Design review of a minibinder against a Hyphomicrobiales immunity protein

The target was an Immunity protein 45 domain-containing protein from Hyphomicrobiales, possibly a single domain of it. Its site combined a short, largely hydrophobic strand with neighboring loops and a helical patch.

Target sequence: MPLLTELEEPQLDRGDILRLSDNYDTGPGTGPVDLLVFDPRDDTCGLGLVVASGYKAGLILQIFPRESIHADGGLSAEWLIANWRDWFIFTYHEGSPPLEKALVLRADNRTLPQEL

Starting binder, 93 residues: SEELKEEIIRAIKAIIAMAEIHKNLSTEFLPKMDPEKADKMIKELEEILEEFEKTGDFKVLEKLKKVAEKYGEGPAVKLKRHVEYLEKKLKEQ

A model of the two together, with the target as the first chain:
Amino acid sequence: MPLLTELEEPQLDRGDILRLSDNYDTGPGTGPVDLLVFDPRDDTCGLGLVVASGYKAGLILQIFPRESIHADGGLSAEWLIANWRDWFIFTYHEGSPPLEKALVLRADNRTLPQEL
Amino acid sequence: SEELKEEIIRAIKAIIAMAEIHKNLSTEFLPKMDPEKADKMIKELEEILEEFEKTGDFKVLEKLKKVAEKYGEGPAVKLKRHVEYLEKKLKEQ
Repeated sequence: MPLLTELEEPQLDRGDILRLSDNYDTGPGTGPVDLLVFDPRDDTCGLGLVVASGYKAGLILQIFPRESIHADGGLSAEWLIANWRDWFIFTYHEGSPPLEKALVLRADNRTLPQEL
Repeated sequence: SEELKEEIIRAIKAIIAMAEIHKNLSTEFLPKMDPEKADKMIKELEEILEEFEKTGDFKVLEKLKKVAEKYGEGPAVKLKRHVEYLEKKLKEQ
């Protein structure tokens, strides 16, 4: 799983997972939280993140503005890294959650466990 | 400083974008804002942004604080957080 900061393709596509190293305001508990990149299908905005793990799984975390769209149509990694603090400014801590440890799992590299 | 000026500009633009999105929906980051209030706040922020881009006057943070207090919900709560952070950073210079 590559780091968000080290992606060869500098965008997140619909269906990709962004794994944060900590469970910031996404529910009780500690440990990593998975965020699924989704397309709201609304041309007034960009892509968004839905919580894909933990207590808040299935809830929309945030939808981003059109400026977040990479030239190839995905969520720009550069925009997300540069703007994350402005959008996710903490009410609990003086700072943004670090994206420097955030991991990316591409949608075409995921399968369900065989023994669901 | 020029860095702080750009941070203020980015913060104002972020709040405007949040308000546009949050006229129509709630997210886990932010609840929906009443659309009429959101439109008024956006207009006020756009005027403040235009003035600040011309003047660079850091008293803009006082104006932004008043806007955050006036509207008090949704993106305005995030605006209050931005002002608090930016005021602290200005004092450190």

At the start, the binder's first helix lay against target Pro65 and Trp87, the following loop ran along target Leu59 to Ile63, and the fourth helix covered target Ile89. Every structure was modeled, and every verdict on binding was a prediction drawn from such a model rather than a measurement. Each variant mutated the binder that was then the current lead and was compared with it.

1. Leu25Phe was favored by the calculation and became the current lead. Leucine in this binder loop had touched only target Ile63, whereas phenylalanine also reached target Asp42 and Cys45, and binder Ile21 gained contact with target Ile63. The broader ring probably covered this edge of the site more fully.

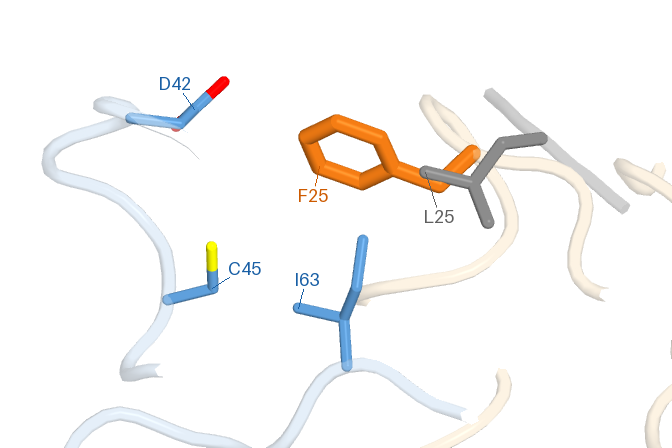
Leu25Phe beside target Asp42, Cys45 and Ile63, with the old side chain gray, the new one orange and target residues blue. In every panel, a dashed line is a polar contact in that particular model; the description keeps to bonds found in a majority of the models.

2. Ala14Phe, in the first helix, was expected to reduce affinity and was dropped. The ring rested on target Asp86 and Trp87, which alanine had only grazed, but binder His82 lost target Asp86 and binder Thr27 stopped packing against target Gln62. The added bulk may have displaced existing contacts.

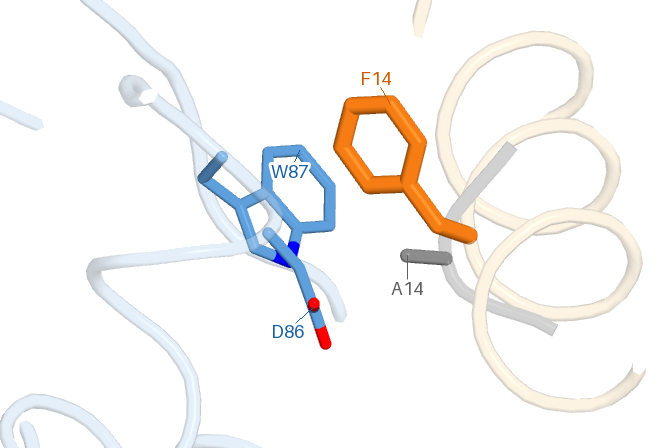
Ala14Phe with target Asp86 and Trp87.

3. Ala17Ile was strongly disfavored by the calculation. Both side chains met target Pro65 and Trp87 from the first helix, so isoleucine found no new partner, while binder Thr27 lost its packing against target Gln62. A branched side chain may have been too large for the space.

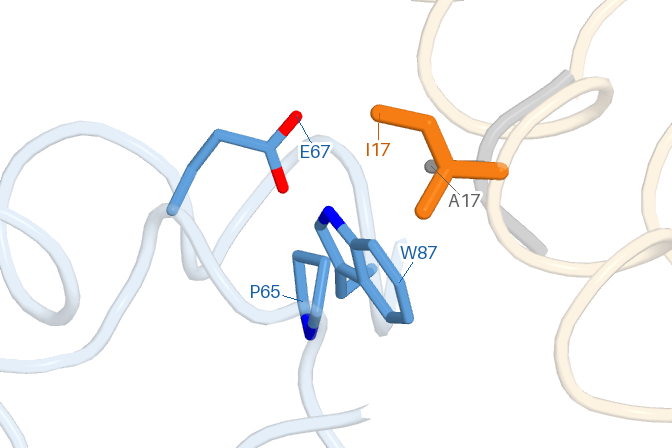
Ala17Ile with target Pro65, Glu67 and Trp87.

4. Ala14Met/Ile21Phe/Asn24Phe was expected to reduce affinity sharply. Binder Ile21 had sat against target Ile63, Phe64, Pro65 and Trp87, while the other two positions made only glancing contact. The variant could not be placed reliably, so crowding along the first helix remained only a possible explanation.

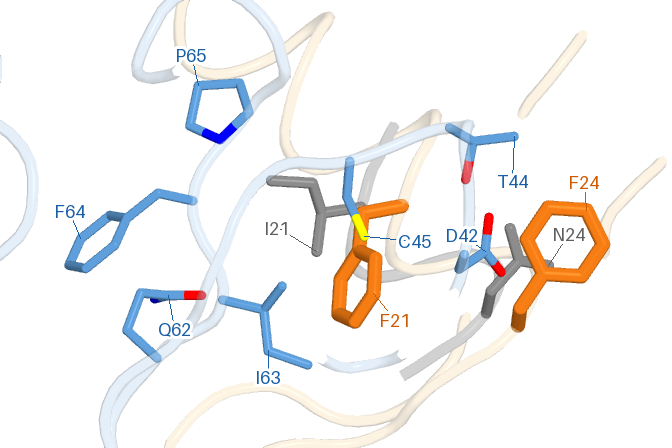
Ile21Phe and Asn24Phe with target Asp42, Thr44, Cys45 and Gln62 to Pro65.

5. Arg10Tyr/Ile21Ser/Phe25Lys was heavily disfavored, and the binder adopted a different pose. Position 10 traded its salt bridge to target Asp86 for the hydrophobic patch formerly held by binder Ile21. Binder Ser21 moved to target Ile60, and binder Lys25 to target Leu59. Removing two hydrophobic anchors while adding a ring elsewhere plausibly drove the shift.

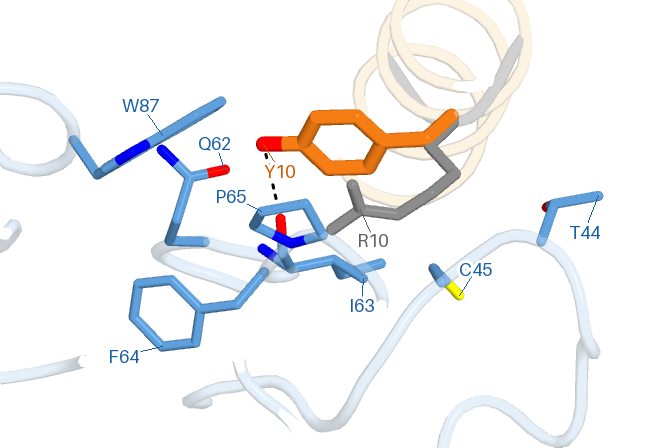
Arg10Tyr with target Ile63, Phe64, Pro65 and Trp87, the old binder laid onto the new pose.

6. Met18Val was disfavored by the calculation. Valine kept this first-helix position in contact with target Trp87. Elsewhere, binder Tyr85 gained a hydrogen bond to target Arg85, and binder Thr27 lost packing against target Gln62. These mixed changes did not clearly explain the result.

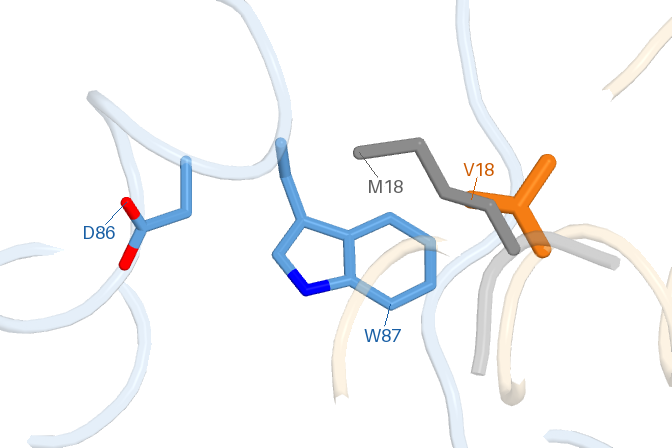
Met18Val with target Asp86 and Trp87.

7. Ala17Ser/Phe29Gln/Lys78Leu was expected to enhance affinity and became the current lead. Binder Ser17 kept alanine's contacts. Loop position 29 left target Asp25 and Leu61 to meet target Phe90 and hydrogen-bond to the backbone of target Ile89. In the fourth helix, leucine settled against target Trp87 and Ile89, a nonpolar surface that lysine had scarcely reached. Binder Glu28 also gained a hydrogen bond to target Tyr24. No single mutation could take the credit.

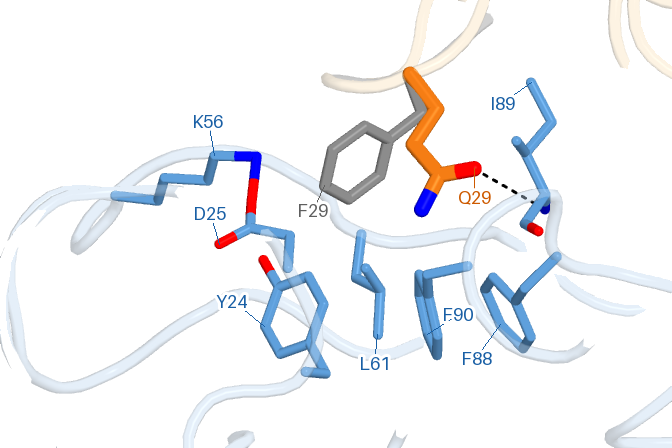
Phe29Gln with target Asp25, Leu61, Ile89 and Phe90.

8. For Ser26Ile/Thr27Trp/Gln29Leu, a large reduction in affinity was expected. Binder position 26 stayed peripheral, while tryptophan retained target Gln62 but lost threonine's contacts with target Ile60 and Leu61. Binder Leu29 turned to target Lys56 and Leu61, and binder His22 lost its hydrogen bond to target Gln62. The bulkier loop probably fitted the strand poorly.

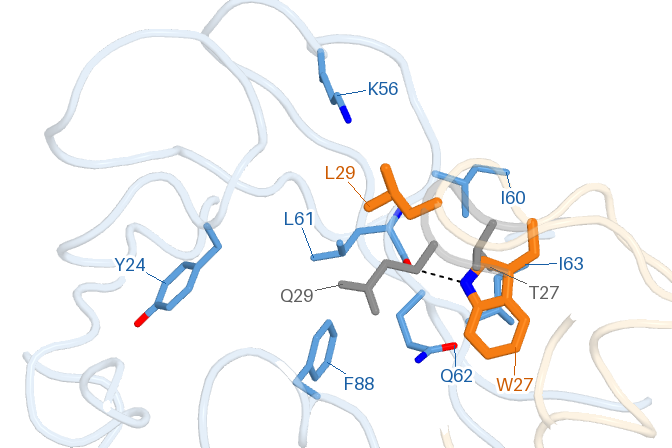
Gln29Leu and Thr27Trp with target Lys56, Ile60, Leu61 and Gln62.

9. Arg10Lys left predicted affinity essentially unchanged and was not adopted. Lysine preserved the salt bridge to target Asp86 and added a hydrogen bond to the backbone of target Ala82, while binder Glu28 lost target Tyr24, Ile60 and Leu61. Either positive side chain seemed to suit this acidic spot.

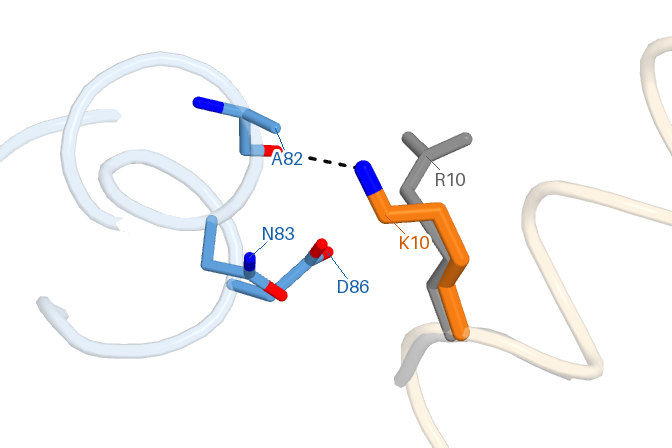
Arg10Lys with target Ala82, Asn83 and Asp86.

10. Gln29Asn was disfavored by the calculation. One methylene shorter, the amide apparently could not reach target Ile89 and Phe90, and it only brushed target Lys56. Neighboring binder Glu28 also lost its hydrogen bond to target Tyr24 and some of its packing.

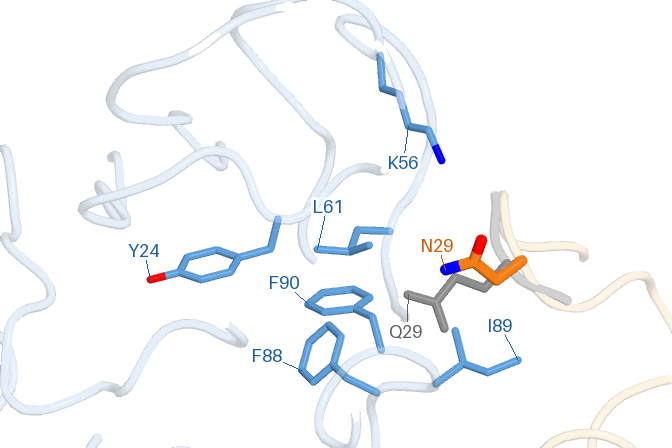
Gln29Asn with target Tyr24, Lys56, Ile89 and Phe90.

11. Ser1Gly/Met18Ile/Leu78Lys was about neutral in the calculation, so the current lead stayed. Binder position 1 had no steady contact, and position 18 remained on target Trp87. Lysine replaced leucine's packing with a hydrogen bond to the backbone of target Trp87. Binder His82 and Tyr85 gained target Ile89, perhaps offsetting contacts lost along the first helix.

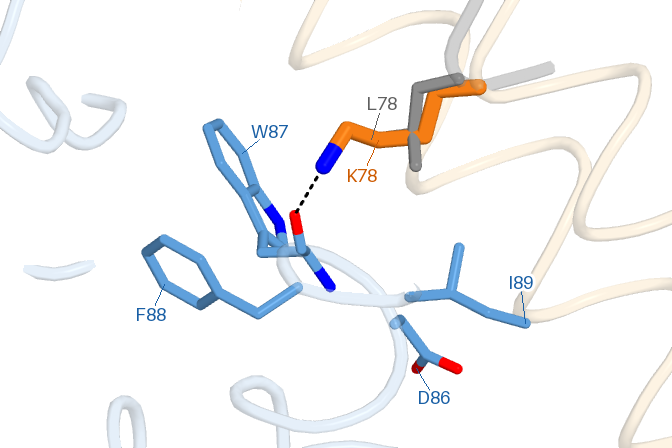
Leu78Lys with target Asp86, Trp87, Phe88 and Ile89.

12. Gln29Leu alone was neither favored nor disfavored and was not kept. Leucine gave up target Ile89 and Phe90 but met target Gln62 and Phe88, and its backbone hydrogen-bonded to that of target Leu61. This alternative fit suggested that variant 8 had suffered from its other mutations or from the combination.

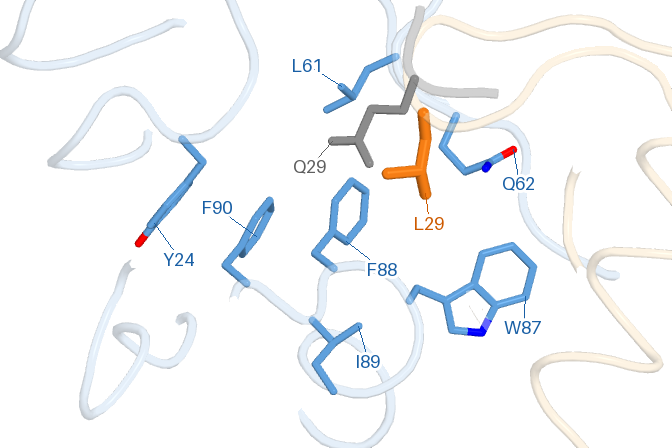
Gln29Leu with target Leu61, Gln62 and Phe88 to Phe90.

13. Ala14Ser/Ile21Arg/Glu28Asn was expected to reduce affinity greatly. Serine added a hydrogen bond to the backbone of target Asp86, but arginine largely vacated isoleucine's hydrophobic patch, and asparagine lost the salt bridge to target Lys56. Both losses were plausible causes, though their shares could not be separated.

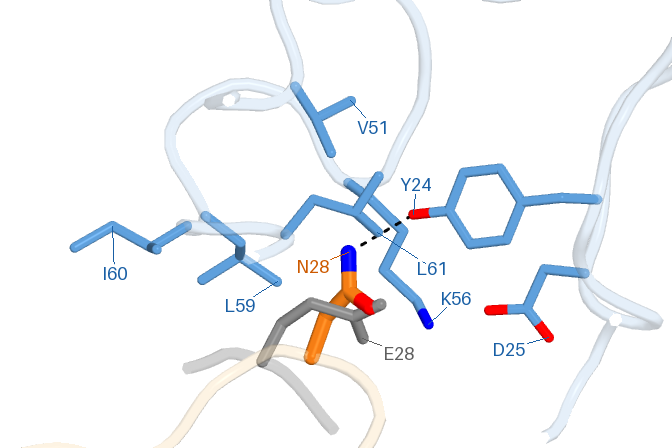
Glu28Asn with target Tyr24, Lys56, Leu59 and Ile60.

14. Thr27Val/His82Phe/Lys89Glu was strongly disfavored by the calculation. Valine lost target Leu61, and phenylalanine stayed on target Tyr92 without histidine's hydrogen bonds to that residue and the backbone of target Asp86. Binder position 89 had no steady contact before or after. Similar shapes without the polar groups may have been insufficient.

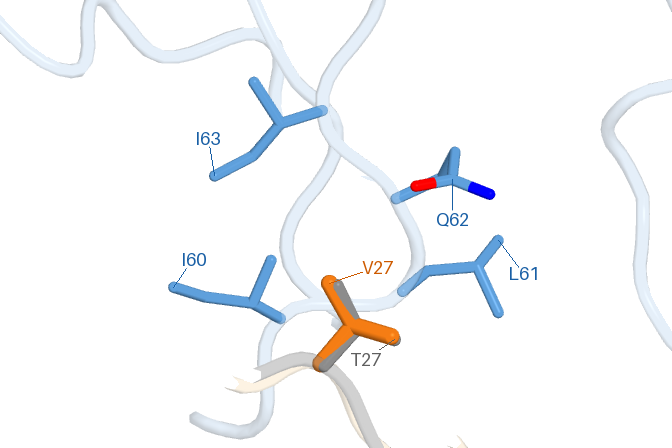
Thr27Val with target Ile60 to Ile63.

15. Ile9Lys/Arg81Lys/Leu90Val was favored by the calculation and became the current lead. In the fourth helix, binder Lys81 lay against target Tyr92, where arginine had only skimmed target Ile89 and His93. Binder Arg10 added packing against target Asp86. Binder positions 9 and 90 made no steady target contact, so the interface explained the gain only partly.

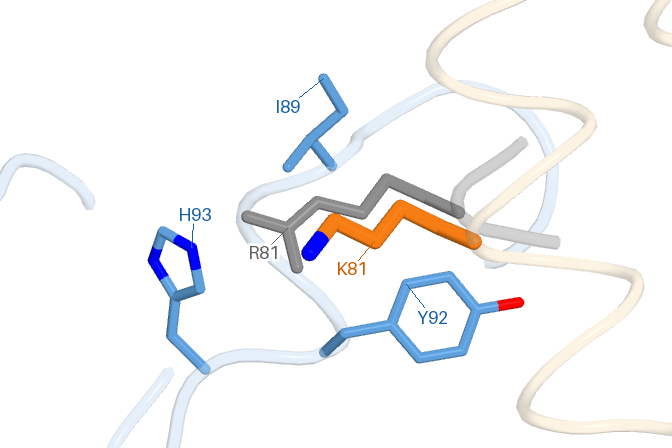
Arg81Lys with target Ile89, Tyr92 and His93.

16. Ile21Leu/Leu78His/Lys81Gly was expected to reduce affinity substantially and was discarded. Binder Leu21 kept target Ile63 and Phe64 but lost target Pro65 and Trp87. Histidine exchanged contact with target Trp87 for a hydrogen bond to the backbone of target Asp86, and glycine hardly reached target Tyr92. Thinner coverage of these target aromatics probably contributed.

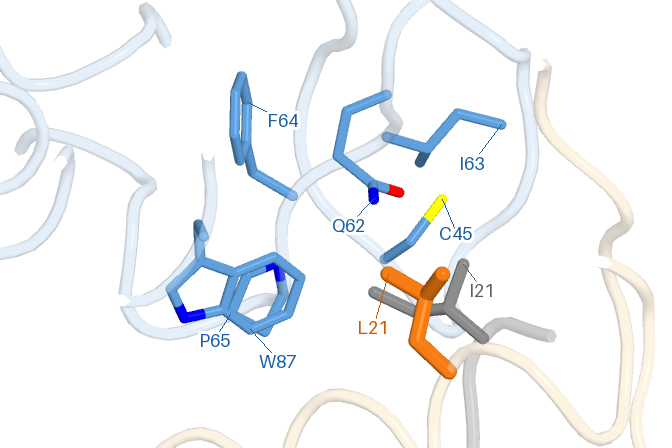
Ile21Leu with target Ile63, Phe64, Pro65 and Trp87.

The best design overall was variant 15, carrying Ile9Lys/Ala17Ser/Leu25Phe/Phe29Gln/Lys78Leu/Arg81Lys/Leu90Val. The calculation strongly favored it over the start, and its interface was predicted with confidence.

Final binder: SEELKEEIKRAIKAIISMAEIHKNFSTEQLPKMDPEKADKMIKELEEILEEFEKTGDFKVLEKLKKVAEKYGEGPAVLLKKHVEYLEKKVKEQ

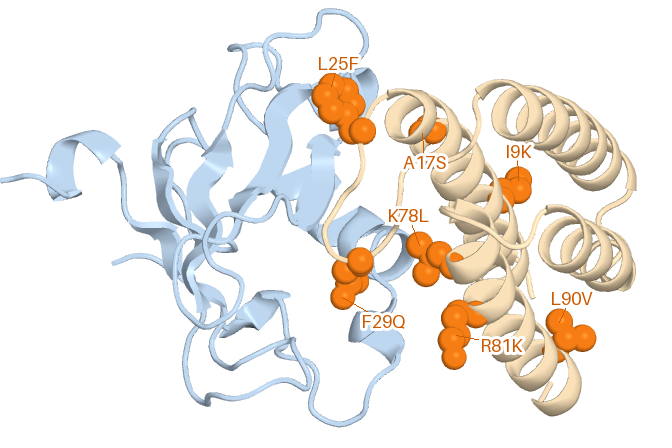
The final complex, with the target pale blue, the binder pale orange and side chains that differ from the start as orange spheres.

Overall, the predictions favored a binder that closely covered target Ile63, Phe64, Pro65 and Trp87. On the binder, this meant isoleucine at 21, phenylalanine at 25 and small residues at 14 and 17, with methionine preferred over valine at 18. Every variant replacing binder Ile21 was strongly disfavored, although each carried other mutations.

Around that center, the favored designs kept polar partners: a positive residue at binder 10 for target Asp86, binder His22 for target Gln62, binder Thr27 along the strand, binder Glu28 for target Lys56 and Tyr24, and binder His82 for target Asp86 and Tyr92. Binder position 29 accepted glutamine or leucine better than asparagine. Binder Leu78 and Lys81 covered the helical patch, though both were favored only in combinations. The predictions argued against added bulk at binder 14 and 17 and, on evidence from grouped mutations, against polar residues at 21, tryptophan at 27, and removing the charge at 28 or the hydrogen bonds at 82.